# Mutating a minibinder against a Sphingomonas DUF3833 family protein

The target was a DUF3833 family protein from Sphingomonas, possibly a single domain of it: MFRKFAPLLIVGLAGCVATSAPPQVDALAPGFAPLAFFDGHTEGRGVLRVIASKPRTVHVTGTGRLGPDGALSLVQRIDQEGKQPRTRTWSLKPNRSGGYSSMLSDATGPVLVATDRGRLHIRFRTKGDVRVEQWLVLEPGGRVARNHLVARKFGLRVAVLDETITKID

The starting binder had 77 residues: MKFPYSEEEVRRKARLARRLGEPELAERIEFLYEVAKKIENSEDSDDDPEFKAEFRELEREMKRLFKELERKERRRR

The site combined target loop residues I51, A52, S53, K54 and F154 with strand residues K153, L156 and V158. From the binder's second helix, E27 and R28 lay against target F154, with R28 also hydrogen bonding to its backbone. Binder F31 touched target K153, F154, L156 and V158, while binder V35 met target I51, and binder K38 and I39 met target A52. Binder loop residues D44 and D48 formed salt bridges with target K54, and the third helix contributed E50, F51, E54 and L58.

Every structure and every effect on binding described here came from computation, not experiment. Each mutant was built on the current lead, initially the starting binder, and compared with it. Mutations always refer to the binder.

## I39Q

There was reason to expect that I39Q would make binding much weaker. In the second helix, I39 had rested against target A52, and with glutamine there the complex could not be modelled reliably. Alanine offers only a methyl group, so a polar amide may have been a poor replacement for isoleucine's hydrocarbon surface.

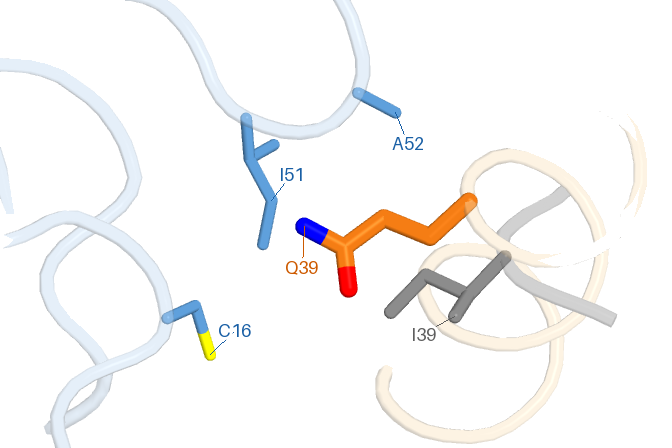
Binder mutation I39Q, with the old side chain gray, the new one orange, and target C16, I51 and A52 blue. Throughout, dashed lines are the polar contacts of just the one model drawn; only those that persist from model to model count as bonds in the text.

## E54Y

In the modelled complex, E54Y reduced affinity. Binder E54, in the third helix, had touched target I51 and hydrogen bonded to the backbone of target A52. Tyrosine kept I51, reached target L156 and bonded to the backbone of target R157 instead.

The binder shifted, and its F51 gained target C16, but the binder-to-target pairs E27–F154, F31–L156 and D48–K54 came apart. The new contacts apparently did not repay those losses.

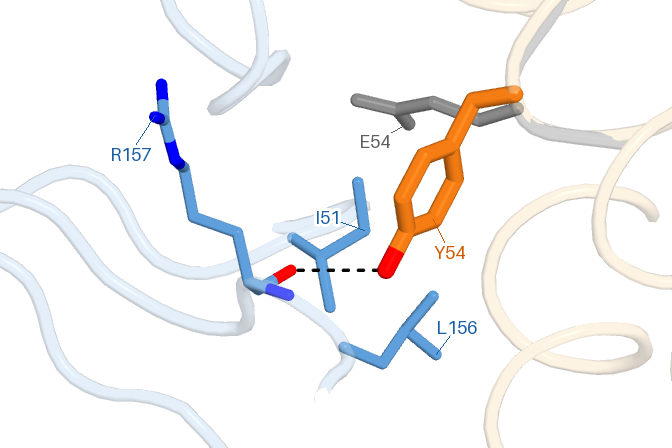
E54Y near target I51, L156 and R157, with the old binder laid onto the new pose.

## E27D+Y33G

Next came E27D+Y33G, predicted to bind more loosely than the current lead. The shorter D27 only grazed target F154, while position 33 had no lasting target contact before or after. The binder moved, losing the contacts of F31 with target L156, D48 with target K54, and F51 with target S53. Reduced reach at 27 or a helix-destabilizing glycine at 33 could have been responsible.

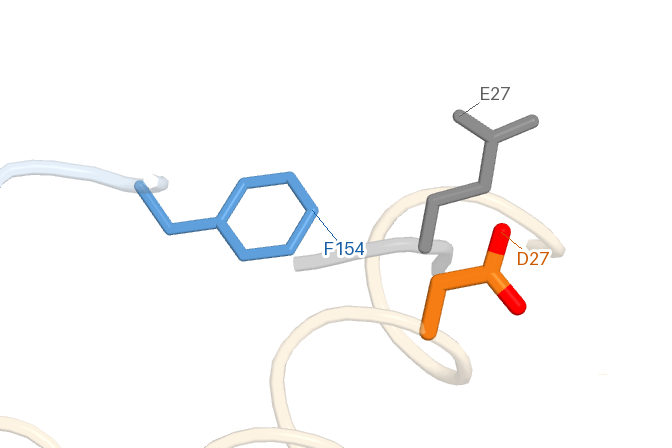
E27D beside target F154.

## I39T

I39T was expected to weaken binding greatly. Where isoleucine had met target A52, threonine left the binder without a dependable placement. Both residues branch at the beta carbon, but threonine is smaller and carries a hydroxyl, so branching alone seemed insufficient here.

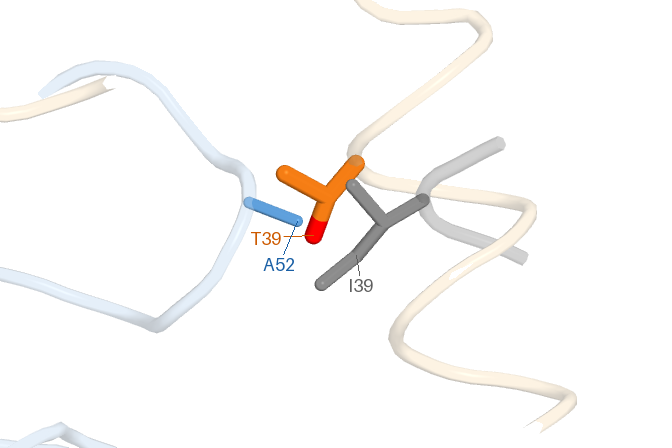
I39T beside target A52.

## E50D

For the computed complex, E50D was roughly neutral in affinity. Binder E50, in the third helix, had formed a salt bridge with target R49. The pose shifted, and the shorter aspartate held no persistent contact. Losing the bridge at little cost suggested that it had contributed little, as is common for ion pairs that compete with water. The mutation was not kept.

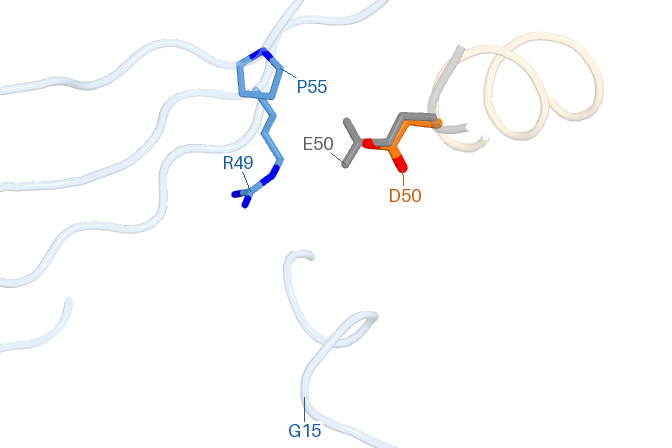
E50D with target G15, R49 and P55.

## E27F+L58M

With E27F+L58M, the binder was predicted to be far looser than the current lead. Binder E27 had lain against target F154 and binder L58 against target L156, but the mutant gave no trustworthy arrangement. An aromatic ring and a flexible methionine might seem suitable for these hydrophobic partners, yet shape matters too. The two effects could not be separated.

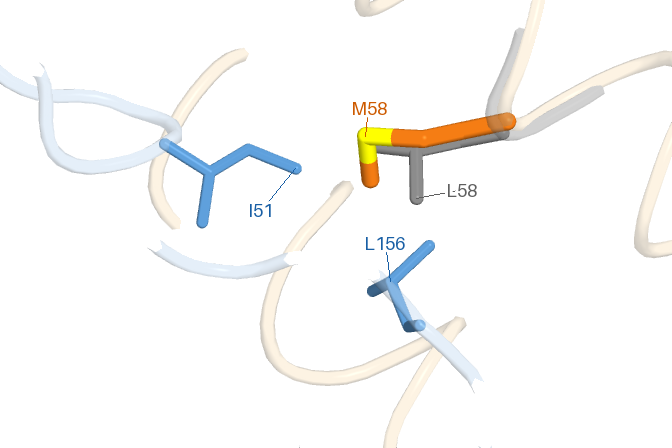
L58M near target I51 and L156, with the mutant laid onto the earlier design's pose.

## I39E

The calculations gave reason to expect much weaker binding from I39E. The isoleucine contact with target A52 gave way to an uncertain binding mode. A carboxylate is costly to strip of water, and an alanine methyl offers nothing in return. Together with glutamine and threonine, this suggested that position 39 tolerated polar groups poorly.

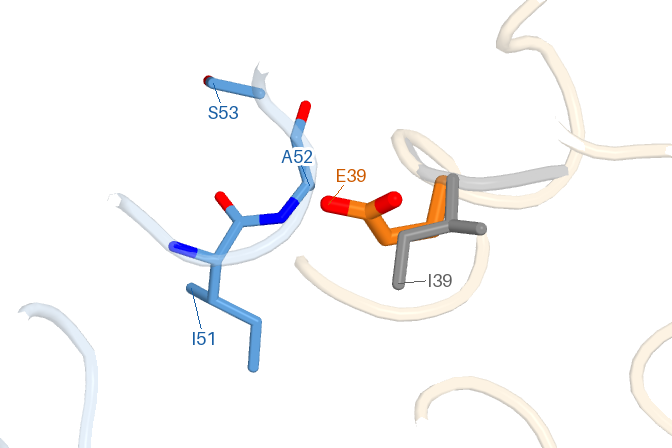
I39E near target I51, A52 and S53, with the mutant laid onto the earlier design's pose.

## E27W+E54F

In complex with the target, E27W+E54F had sharply reduced predicted affinity. Large rings replaced the glutamate beside target F154 and the one that met target I51 and A52, and no reliable pose emerged. Phenylalanine cannot make the side-chain hydrogen bond of binder E54, and tryptophan may have crowded position 27, but neither explanation was isolated.

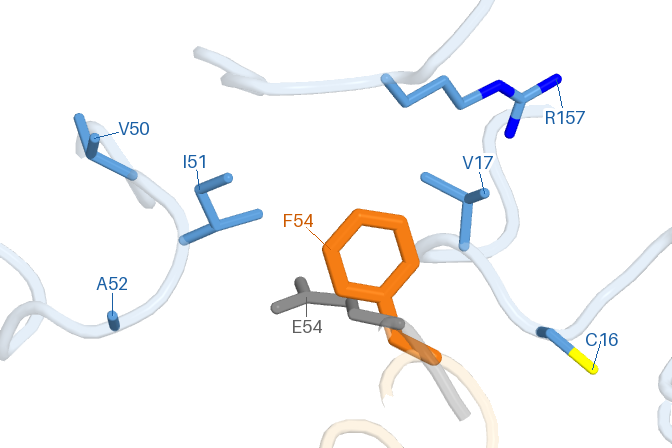
E54F with target C16, V17, V50, I51, A52 and R157.

## V35W+E54L

The next mutant, V35W+E54L, was modelled as a much looser binder than the current lead. Binder V35 and E54 had both touched target I51, from different helices, and the mutant could not be placed with confidence. Tryptophan may have overfilled the space, while leucine removed the group that could bond to the backbone of target A52.

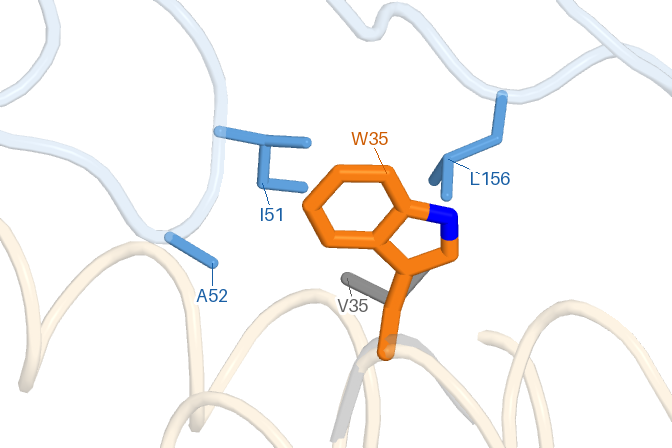
V35W near target I51, A52 and L156, with the mutant laid onto the earlier design's pose.

## E27I+F31D

E27I+F31D was expected to make binding far weaker. Binder E27 had touched target F154, and the ring of binder F31 had spanned target K153, F154, L156 and V158. The mutant's position on the target was unresolved. A small charged residue on this largely hydrophobic patch was a plausible cause, although E27I could have contributed.

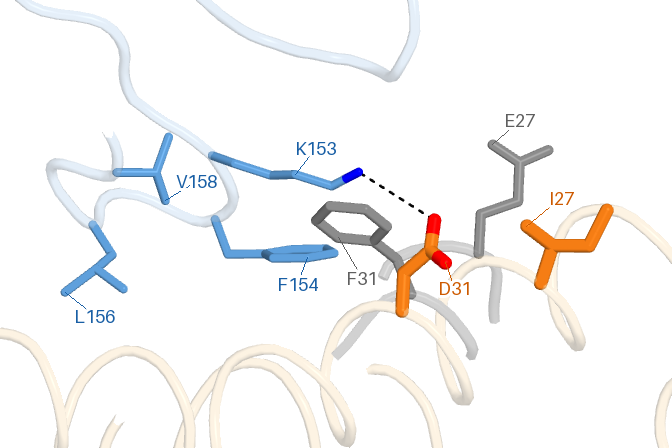
F31D and E27I with target K153, F154, L156 and V158.

## V35L

In the modelled complex, V35L enhanced affinity. Leucine touched target I51, as valine had. Elsewhere, binder K38 gained a hydrogen bond to target S53, and binder E57 and L58 reached target C16. Binder F31 and L58 lost target L156, and binder D48 lost its bridge to target K54.

Leucine is slightly longer than valine and favors helices more, so it may have improved the fit without tryptophan's bulk. The V35L mutant became the current lead.

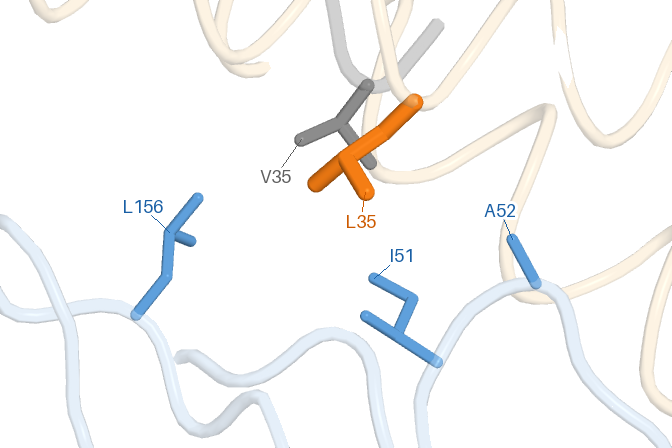
V35L with target I51, A52 and L156.

## F51L

When F51L was evaluated, the predicted binding was far looser than that of the current lead. Binder F51, in the third helix, had covered target A52 and S53, whereas leucine reached only A52. Binder R28 regained its bond to the backbone of target F154, and binder F31 regained target L156, but these did not compensate. The broad ring seemed to suit the loop better than a smaller aliphatic group.

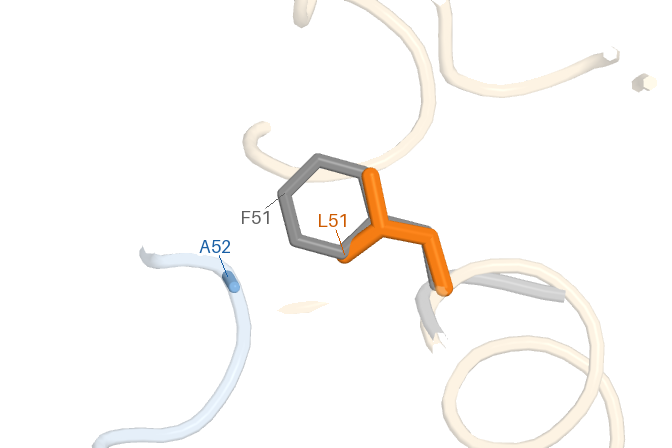
F51L beside target A52, with the old binder laid onto the new pose.

## R28Q+I39L

There was reason to expect much weaker binding from R28Q+I39L. Both positions kept their partners, Q28 against target F154 and L39 against target A52. However, the binder shifted, separating its E27 from target F154, D44 from target K54, and F51 from target A52. Position 39 may have needed isoleucine's shape as well as its hydrophobicity, though R28Q could equally explain the result.

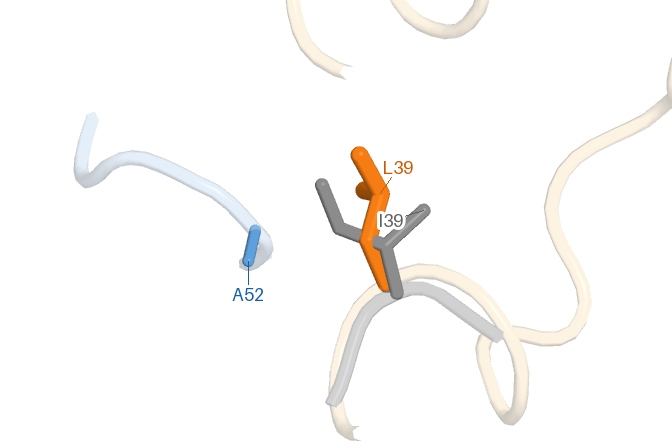
I39L beside target A52.

## R28H+E50L

For the computed complex, R28H+E50L was an affinity-enhancing change. Histidine lay against target F154, as arginine had. Binder E50 had only brushed target A18 and R49 in the current lead, and leucine made no sustained contact. Binder E57 gained target L156, while binder L58 lost target C16.

The histidine ring may have suited the aromatic F154, or leucine may have steadied the third helix, but neither was tested alone. Both joined V35L in the current lead.

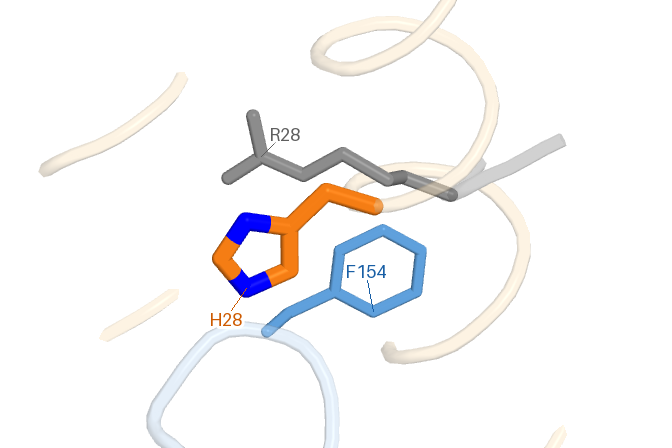
R28H beside target F154.

## D48N+F51L

D48N+F51L gave a binder predicted to be looser than the current lead. Loop position 48 had no stable target contact with either residue. Binder L51 scarcely reached target A52 and lacked the ring's contact with target S53. The pose moved, and the binder-to-target pairs D44–K54 and E57–L156 were lost. This agreed with F51L alone, without revealing the effect of D48N.

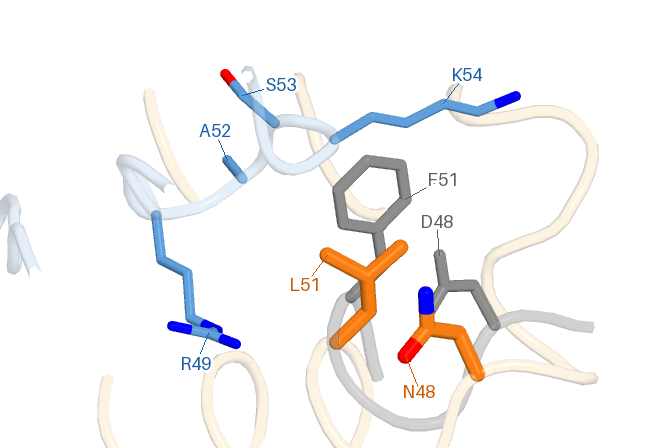
F51L and D48N with target R49, A52, S53 and K54.

## S42Q

S42Q was expected to leave binding about as strong as before. Serine, in a binder loop, had held no regular contact, while the longer glutamine hydrogen bonded to the backbone of target A52. The cost of displacing water and fixing a flexible side chain may have offset the new bond. The current lead stayed unchanged.

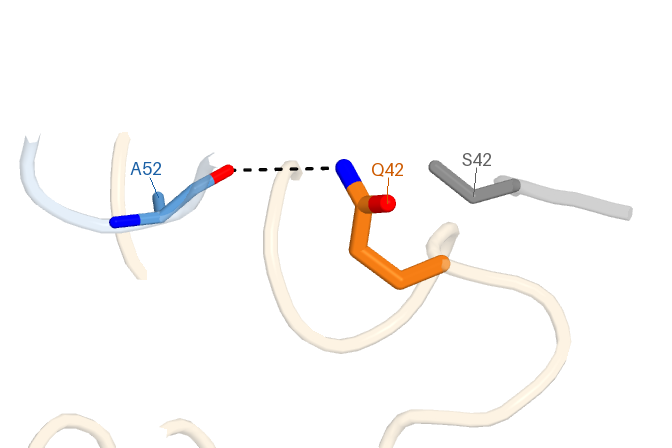
S42Q beside target A52.

## L32F

Within the modelled complex, L32F lowered affinity. Binder L32, in the second helix, had only skimmed target L156, whereas phenylalanine pressed against both target F154 and L156. The contacts did not explain the decline, but they showed that extra hydrophobic contact need not improve a prediction.

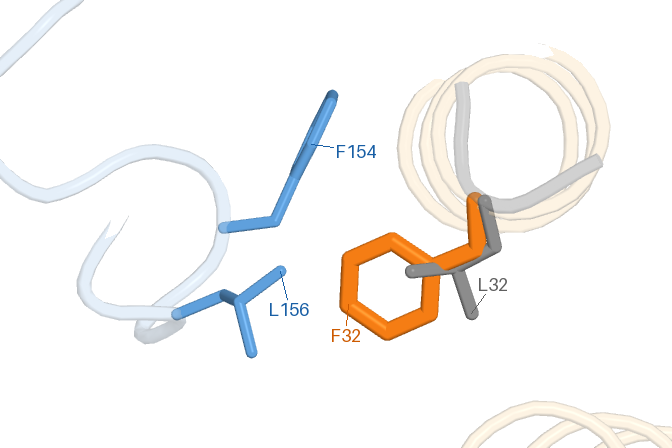
L32F with target F154 and L156.

## E27D+F51L

Evaluating E27D+F51L gave a looser predicted binder than the current lead. Binder D27 kept its contact with target F154, while binder L51 kept target A52 but lost S53. The pose shifted, and binder E57 left target L156. The lost ring was a likely contributor, given the other F51L mutants, although E27D was never tested alone.

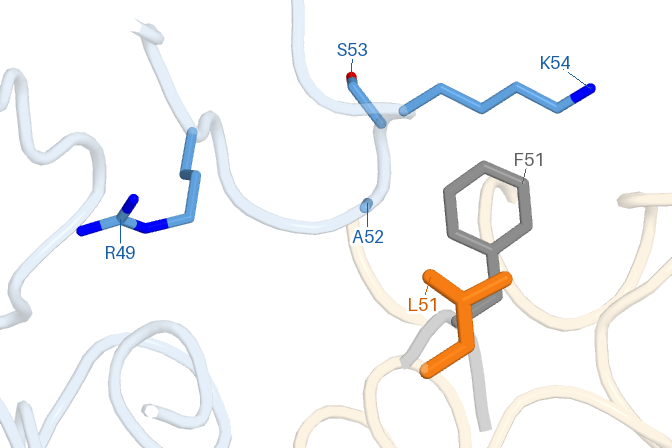
F51L with target R49, A52, S53 and K54.

## The best design and what the target favored

The best design carried R28H+V35L+E50L. It had a confidently modelled interface and was predicted to bind far better than the starting binder.

Its sequence was: MKFPYSEEEVRRKARLARRLGEPELAEHIEFLYELAKKIENSEDSDDDPLFKAEFRELEREMKRLFKELERKERRRR

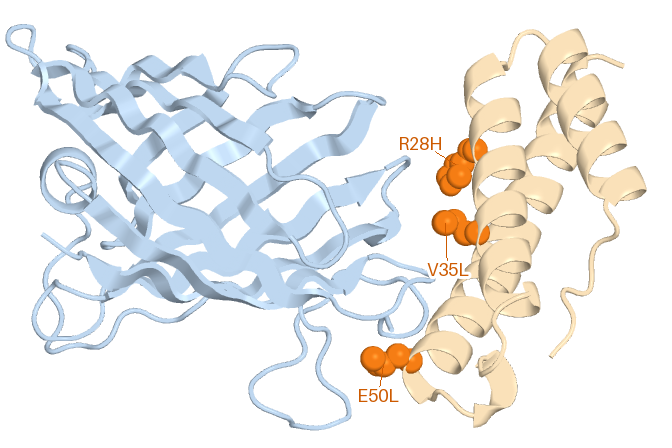
The whole final complex, with the target pale blue, the binder pale orange, and the side chains that differ from the start as orange spheres.

On the target patch formed by K153, F154 and V158, the predictions favored keeping the aromatic binder F31, with E27 and H28 alongside against F154. Binder E57 met target L156. The support for H28 came only in combination with L50, and every replacement of E27 or F31 was also part of a double mutant.

Along the target loop from I51 to K54, the predictions favored closely fitted hydrophobic side chains on the binder: leucine at 35 against I51, isoleucine at 39 against A52, and phenylalanine at 51 across A52 and S53. They also favored keeping glutamate at 54, which touched I51 and bonded to the A52 backbone. Binder K38 added contact with A52 and a hydrogen bond to S53, and binder D44 paired with target K54. The starting salt bridges from binder D48 and E50 appeared dispensable.

The predictions argued against polar residues at binder position 39, leucine in place of the ring at 51, and aromatic bulk at 32 or 54. Less certainly, because they came from double mutants, they also argued against charge at 31, tryptophan at 35 and hydrophobic replacements at 27.